# Side-chain swaps in a nanobody against an ArsR-family regulator

Target, an ArsR-family DNA-binding transcriptional regulator from Actinomycetes (possibly one domain of it): MADLQEVLRAVADPARRRVLELLRSGGASAGELSRATGLSPSALSYHLVKLKEAGLVREDKQGRFVFYHLNLTVLEDAAVWFAGFAGRGGDGHE

Starting nanobody: DVQLQASGGGSVQAGGSLRLSCVASQNISGIDNLGWYRQVPGSQRERVALIDGDEINYAGSVEGRFTISRDNAKNSIYLQMNNLKPEDSAVYYCRAVLDDIYWGQGTQVTVSS

Backbone model:
């Protein structure tokens, strides 16, 4: 189970949020993410490691390509926590 | 901002062929990352074919049957789909990567047995 603290640390960085946004509609290769973010391959690799350690992305190697995908379960858990402040939790008792 | 218009979908018998086209709103000669993805209801979009500069990557399920190409003069990307199978039925999306990932609207491909 992903640690909310680690998730929050990972998403505090604007570059990592941008990576997550790019992955929202489907997976992308490291090269595609580097191009879309403008980050060098090494800077992107650093951020992908942080996202992977927080459980927010998973990787899939296909030959020389490495593809990244969102871990939707982890993101949904964090979203539920945030939604609790809006009074919309799963049961609606507020 | 890139707008992509996909077309060429339709219904075909198994073993048949279709050619999908995608026209971009801007010159694609400077775009190194172009591709086709597909989606069945209830699933995320999955990669079908990708151009990355000089490199081309196909999903294993379509390799040998599908061919991606580009025609920079027509601002177009194509997907030639041969020997179609029922499991190829999906909505197909073209995709371009620049400062964002840009998607076309889908075109439906339906393969009947």
């Amino acid at each position: 189970m992903a640690d909310l603290q680690e998730v929050l640390r990972a998403v505090a960085d604007p570059a990592r949020r941008r990576v997550l946004e790019l992955l929202r509609s489907g997976g992308a290769s490291a090269g595609e993410l580097s191009r879309a973010t403008g980050l060098s391959p090494s800077a992107l690799s650093y951020h992908l490691v942080k996202l992977k350690e927080a459980g927010l992305v998973r990787e899939d190697k296909q030959g020389r390509f490495v593809f990244y995908h969102l871990n939707l379960t982890v993101l949904e858990d964090a979203a539920v926590w945030f939604a609790g402040f809006a009074g919309r939790g799963g049961d609606g008792h507020e | 901002d890139v707008q992509l218009q996909a077309s060429g979908g339709g219904s075909v018998q198994a073993g048949g062929s279709l050619r999908l086209s995608c026209v971009a709103s801007q010159n694609i000669s400077g775009i190194d990352n172009l591709g086709w993805y597909r989606q069945v209801p209830g699933s995320q979009r999955e990669r079908v074919a990708l151009i990355d500069g000089d490199e081309i990557n196909y999903a294993g399920s379509v390799e040998g049957r599908f061919t991606i190409s580009r025609d920079n003069a027509k601002n177009s990307i194509y997907l030639q789909m041969n020997n179609l199978k029922p499991e190829d039925s999906a909505v197909y999306y073209c995709r371009a990567v620049l400062d964002d990932i840009y998607w076309g609207q889908g075109t439906q491909v339906t393969v009947s047995s």

Residues are numbered sequentially along each chain, not by an antibody scheme. On the target, the site spans helical residues (R18, L22, S25, E32, R35, A36), loop residues (G27, A28, S29, R64) and strand residues (Q62, F65, F67). The nanobody's CDR1 faces target E32 and R35, CDR2 covers R64 and the phenylalanines, and CDR3 reaches across the helices.

All structures and binding outcomes here come from computation, not measurement. Each trial changes the reference, the best design so far, and is compared with it.

## Trial 1

Swapping N33->E in CDR1 and D52->E in CDR2 sends computed binding sharply up. Binder N33 offers target R35 a hydrogen bond, whereas E33 forms a salt bridge and lies against it. The longer binder E52 keeps its contact with target F65, reaches G31 and hydrogen-bonds to S29. Charge pairing and extra reach may both help, though their shares are unknown. This design becomes the reference.

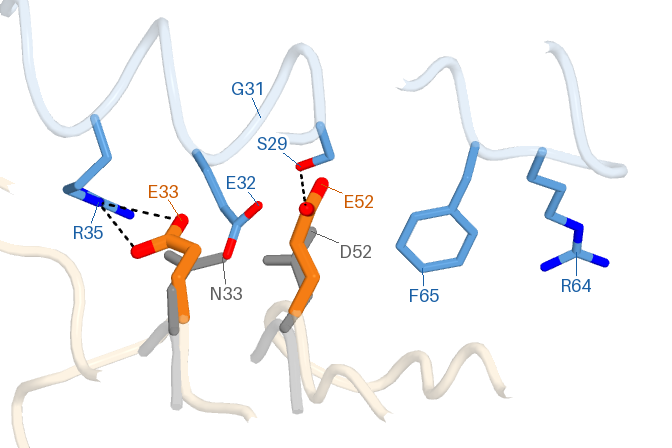
Swaps N33->E and D52->E near target S29, E32, R35 and F65, with old side chains gray, new ones orange and target residues blue. Each close-up shows one of several predicted models, with close polar atoms joined by dashes; a bond that most other predictions lack is treated as absent in the text.

## Trial 2

E52->K with I101->Y in CDR3 is expected to reduce affinity greatly. The variant cannot be placed reliably, so its contacts are unknown. Lysine reverses the charge of the group that bonds to target S29, and tyrosine adds bulk beside target L22. Either could be responsible, and neither is kept.

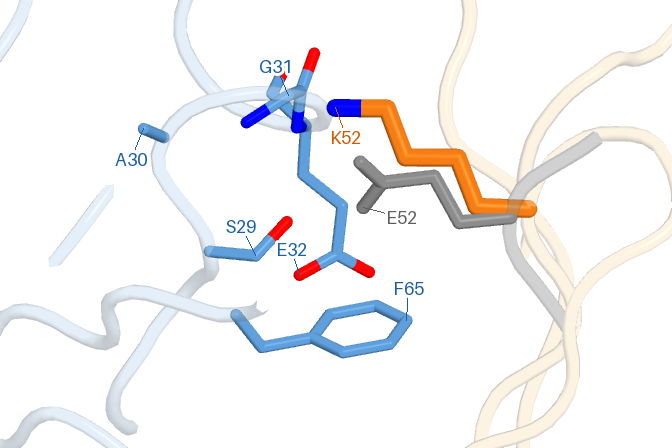
E52->K laid onto the reference pose, near target S29, E32 and F65.

## Trial 3

With E33->D, L98->E, D99->N and D100->Q, computed binding drops steeply. No dependable binding geometry emerges. The swaps shorten the acid paired with target R35, neutralize the one paired with target R18, and rearrange charge along CDR3, but the cause is unresolved. The reference stands.

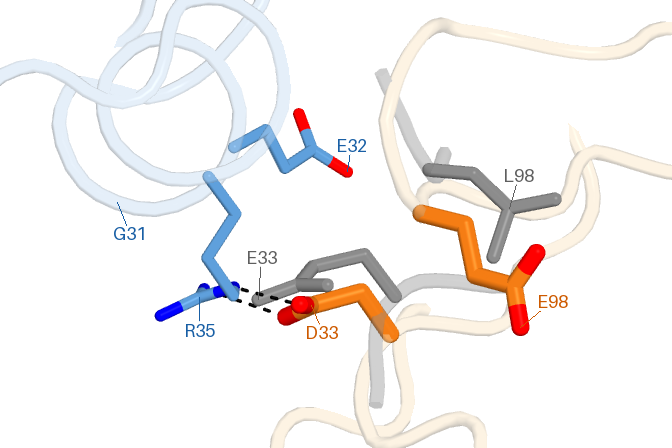
E33->D and L98->E, with target G31, E32 and R35.

## Trial 4

The pair E33->N and E55->D is expected to reduce affinity by a wide margin. Binder D55 preserves the glutamate's salt bridge to target R64 and its contact with F65. Binder N33 still touches target E32 but lets go of R35, which makes position 33 the likelier source of the loss. Both swaps are dropped.

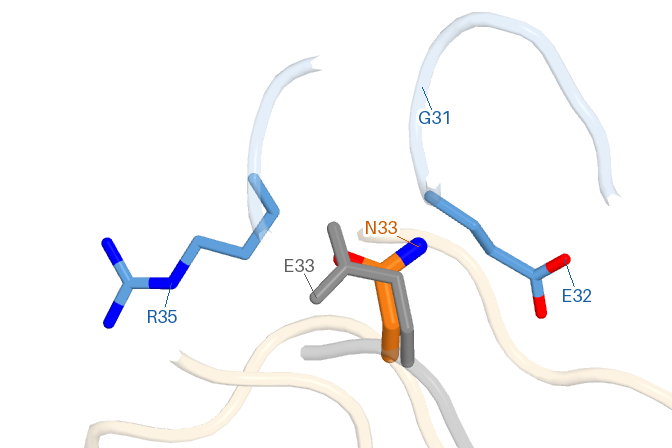
E33->N beside target G31, E32 and R35.

## Trial 5

Computed binding goes down with D99->R, D100->G and I101->Y. Binder Y101 reaches target A36 as well as L22, and G100 makes a backbone hydrogen bond with A36. However, the aspartates' bonds to target R18 disappear, as do the binder's hydrogen bonds to target G27 and S25. These losses apparently outweigh the new contacts, and the reference is unchanged.

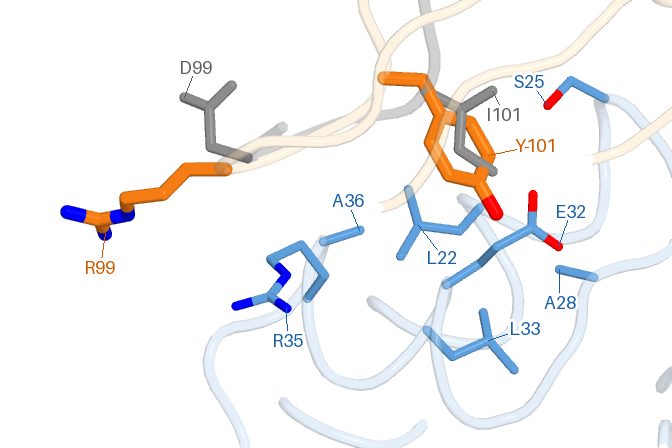
I101->Y and D99->R among target L22, A28, R35 and A36.

## Trial 6

N57->Y in CDR2 and L98->V in CDR3 leave computed binding about level. The tyrosine retains the asparagine's contacts with target F65 and F67 and extends to Q62. Valine, like leucine, only grazes target R35 and A36. A ring fits at binder position 57, but the pair brings no clear benefit and is not adopted.

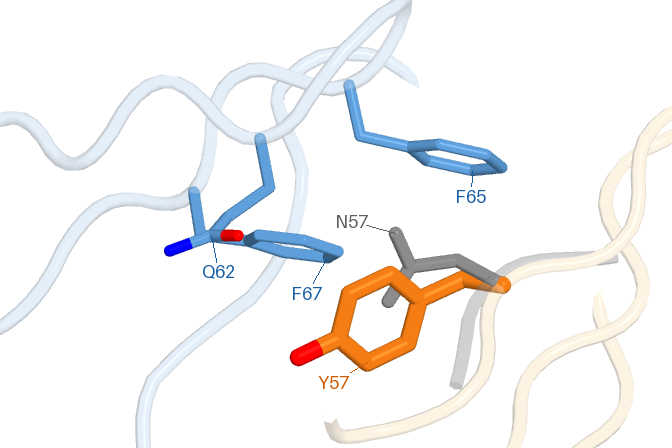
N57->Y next to target Q62, F65 and F67.

## Trial 7

For L98->F with D100->K, computed binding falls a long way. The modelled complex is too uncertain to interpret. Lysine replaces the acid paired with target R18, so repulsion is plausible, although the bulkier binder F98 may also contribute. The reference stays.

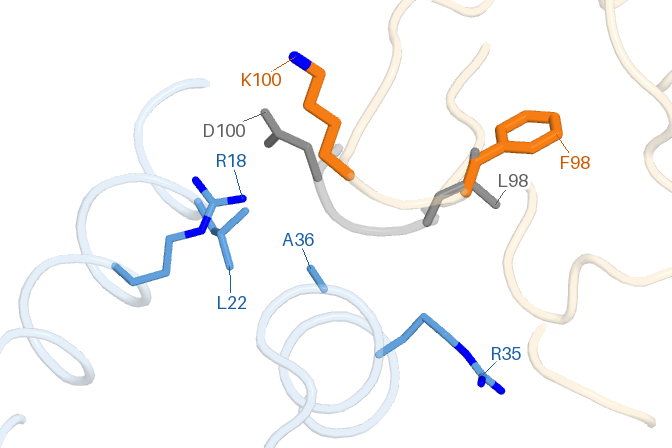
D100->K and L98->F overlaid on the reference pose, with target R18, L22, R35 and A36.

## Trial 8

Together, E55->K, I56->V, D99->T and D100->S are expected to reduce affinity severely. There is no trustworthy structure to inspect. The swaps remove the acids paired with target R64 and R18 and put a positive charge near R64, which probably suits this arginine-rich site poorly. None is carried forward.

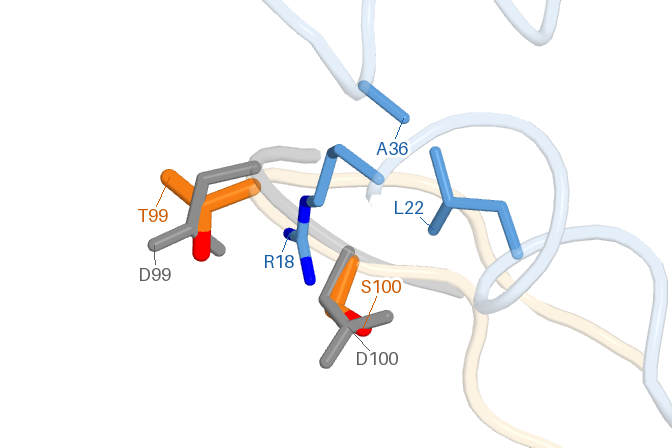
D100->S and D99->T, with target R18, L22 and A36.

## Trial 9

I56->T, D100->T and I101->F are expected to enhance affinity. Where isoleucine contacts target L22, binder F101 spreads across L22, A28, E32 and A36. Binder T100 replaces the salt bridge to target R18 with a hydrogen bond, and position 56 stays peripheral.

Fuller coverage of this largely nonpolar patch may explain the gain, despite a lost hydrogen bond from binder R95 to target G27. The ring is not tested alone, however. All three swaps enter the reference.

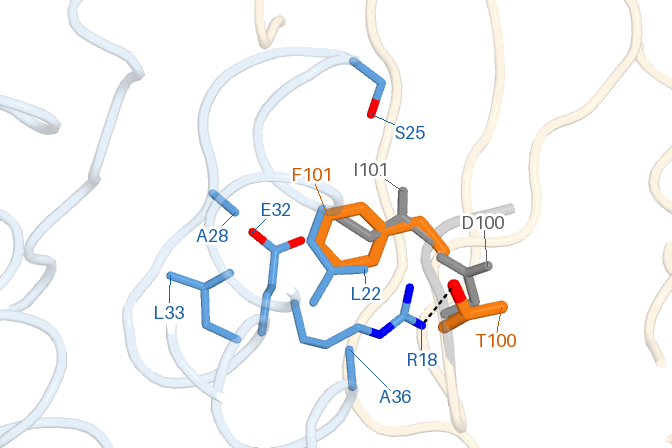
I101->F and D100->T among target R18, L22, A28, E32 and A36.

## Trial 10

After E33->D, D99->P and T100->R, computed binding is far lower. Binder D33 still pairs with target R35 but sits close to the like-charged target E32. Neither P99 nor R100 maintains the binder's hydrogen bonds to target R18. Binder E52 gains a salt bridge to R35 while binder D32 loses one. Poorer charge placement and a stiffened CDR3 may both matter. The swaps are discarded.

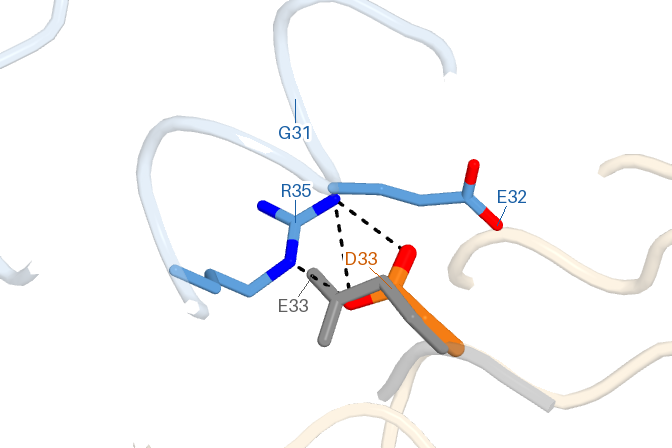
E33->D near target G31, E32 and R35.

## Trial 11

E33->Y, E55->Q and L98->F bring computed binding down. Binder Y33 rests against target G31, E32 and R35 but cannot form a salt bridge, and binder D32 loses its own to R35. Binder Q55 keeps contact with target F65 while giving up R64, and F98 remains marginal. Packing seems not to replace the lost charge pairs, so the reference holds.

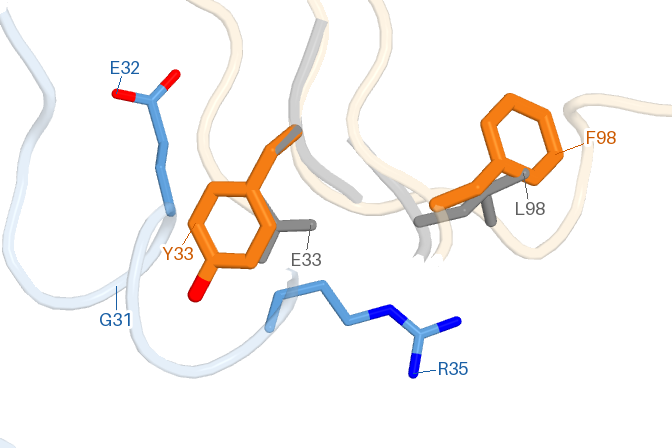
E33->Y and L98->F, with target G31, E32 and R35.

## Trial 12

Combining E33->P, E55->D, V97->S and D99->E is expected to reduce affinity markedly. CDR1 loses its salt bridges to target R35, and this time binder D55 fails to pair with target R64. Binder S97 no longer touches target A36, while E99 keeps the backbone bond to target R18. The missing salt bridges are a likely cause, and nothing is retained.

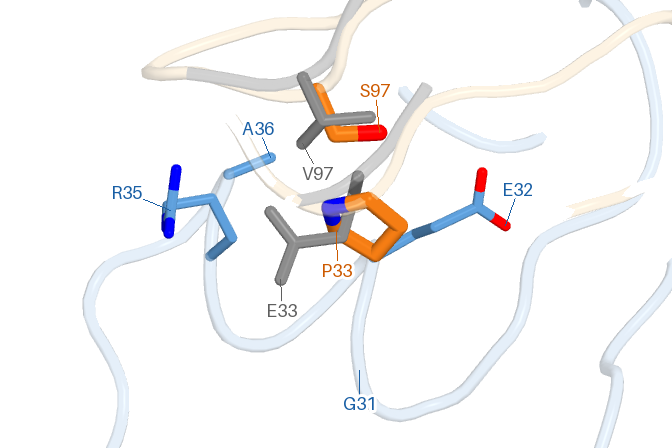
P33 and S97 from the swaps E33->P and V97->S, near target E32, R35 and A36.

## Trial 13

Computed binding goes up with D32->V, N57->F, V97->A and D99->N. Binder V32 trades a salt bridge for packing against target R35, which binder E33 still pairs with. Binder F57 adds target Q62 to its contacts with F65 and F67. The smaller A97 stays against target E32 and R35, while N99 loses the backbone bond to target R18.

In the binder, R95 regains its hydrogen bond to target G27, and Y37 switches from G27 to target E32. The phenylalanine cannot take the credit alone, especially as tyrosine makes similar contacts in trial 6 without a gain. This design is the new reference.

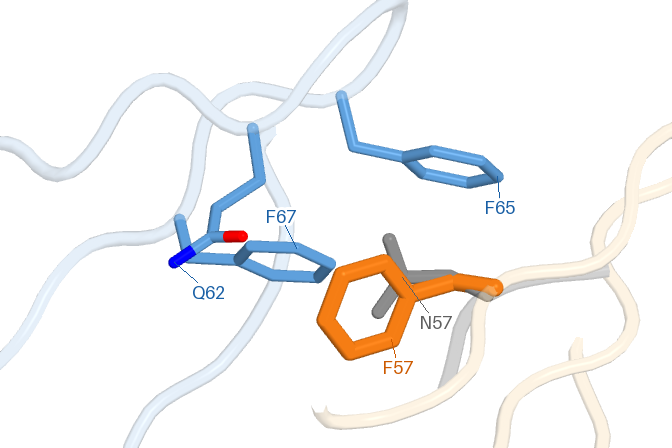
N57->F beside target Q62, F65 and F67.

## Trial 14

E52->D, E55->D and F57->N make no clear difference to computed binding. Binder D52 loses the hydrogen bond to target S29, but D55 keeps the salt bridge to target R64. Binder N57 still contacts target F65 and F67, and both it and framework R47 gain hydrogen bonds to Q62. CDR2 seems able to exchange one set of contacts for another. The reference is kept.

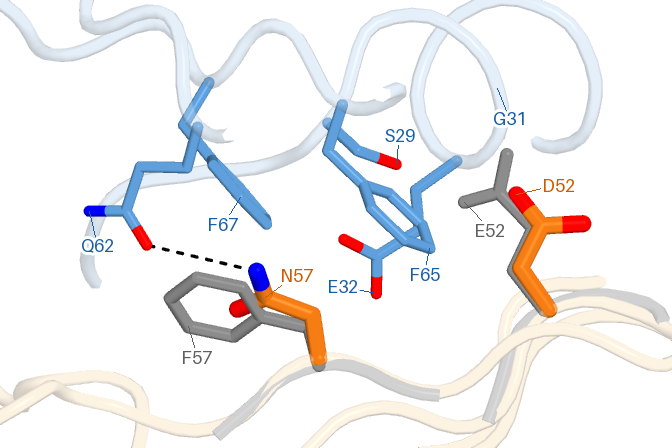
F57->N and E52->D, with target S29, Q62, F65 and F67.

## Trial 15

With V32->Y, E55->N, N99->K and F101->W, computed binding goes far down. The variant's position on the target is uncertain. Larger rings might crowd the helices, asparagine cannot pair ionically with target R64, and lysine brings positive charge near target R18 and R35. These possibilities cannot be separated, and the swaps are set aside.

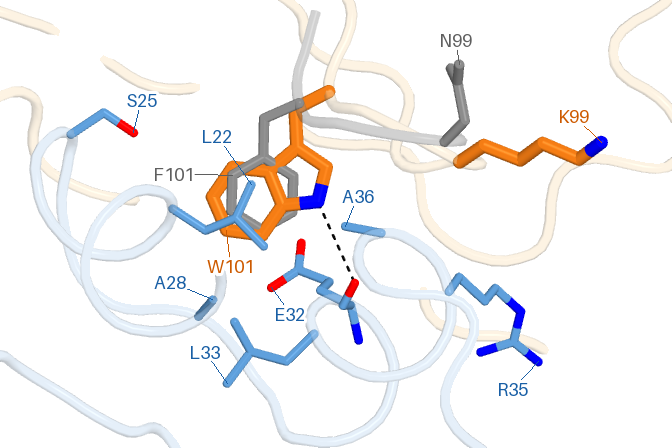
F101->W and N99->K among target L22, E32, R35 and A36.

## Trial 16

The set E33->A, T56->F, F57->L and T100->I is expected to reduce affinity substantially. Binder A33 loses target R35, and I100 cannot supply threonine's hydrogen bond to target R18. Binder L57 falls short of target Q62, and F56 finds no stable contact. A new salt bridge from binder E52 to R35 and a backbone bond from N99 to R18 apparently fail to compensate. The reference remains.

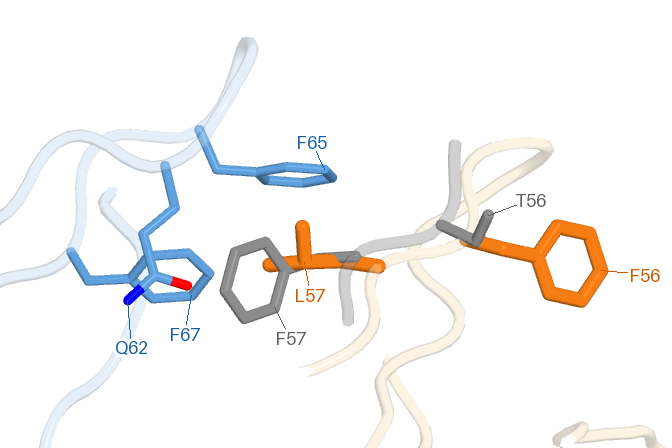
F57->L and T56->F, with target Q62, F65 and F67.

## What this target wants from a binder

The best design comes from trial 13 and also carries the swaps of trials 1 and 9. Its modelled interface is confident, and its predicted binding is far above that of the start.

Final nanobody: DVQLQASGGGSVQAGGSLRLSCVASQNISGIVELGWYRQVPGSQRERVALIEGDETFYAGSVEGRFTISRDNAKNSIYLQMNNLKPEDSAVYYCRAALNTFYWGQGTQVTVSS

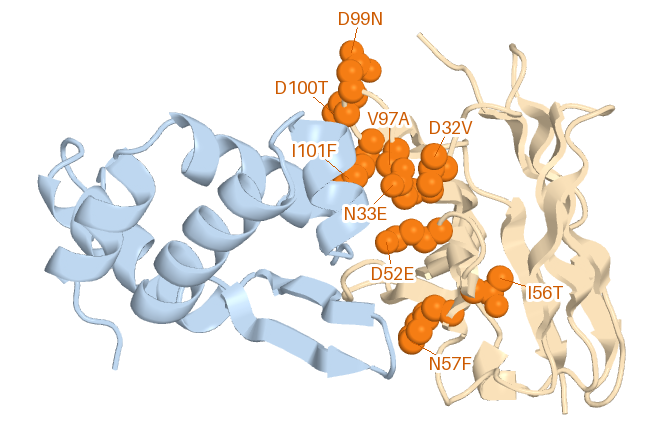
The final complex, with the target pale blue, the binder pale orange and side chains that differ from the start as orange spheres.

The predictions favor glutamate at binder position 33, facing target R35. Every variant that replaces it fares worse, even with aspartate, though always alongside other swaps. They also favor an acid at binder 55 for target R64, and either acid at 52. Not every salt bridge is needed: improved designs carry valine at binder 32 and threonine at 100, the latter still hydrogen-bonded to target R18.

For packing, the predictions favor phenylalanine at binder 101 over target L22, A28 and A36, while tyrosine and tryptophan there appear only in poorer variants. Binder L50 and position 57 cover target F65 and F67, with either an aromatic ring or asparagine accepted at 57. Binder Y37, R47, R95 and W103, never varied, complete the modelled interface along with the backbone of L98.

The main thing to avoid is added positive charge: every variant with a new lysine or arginine, at binder 52, 55, 99 or 100, has lower computed binding. Because swaps always come in groups, these preferences remain inferences.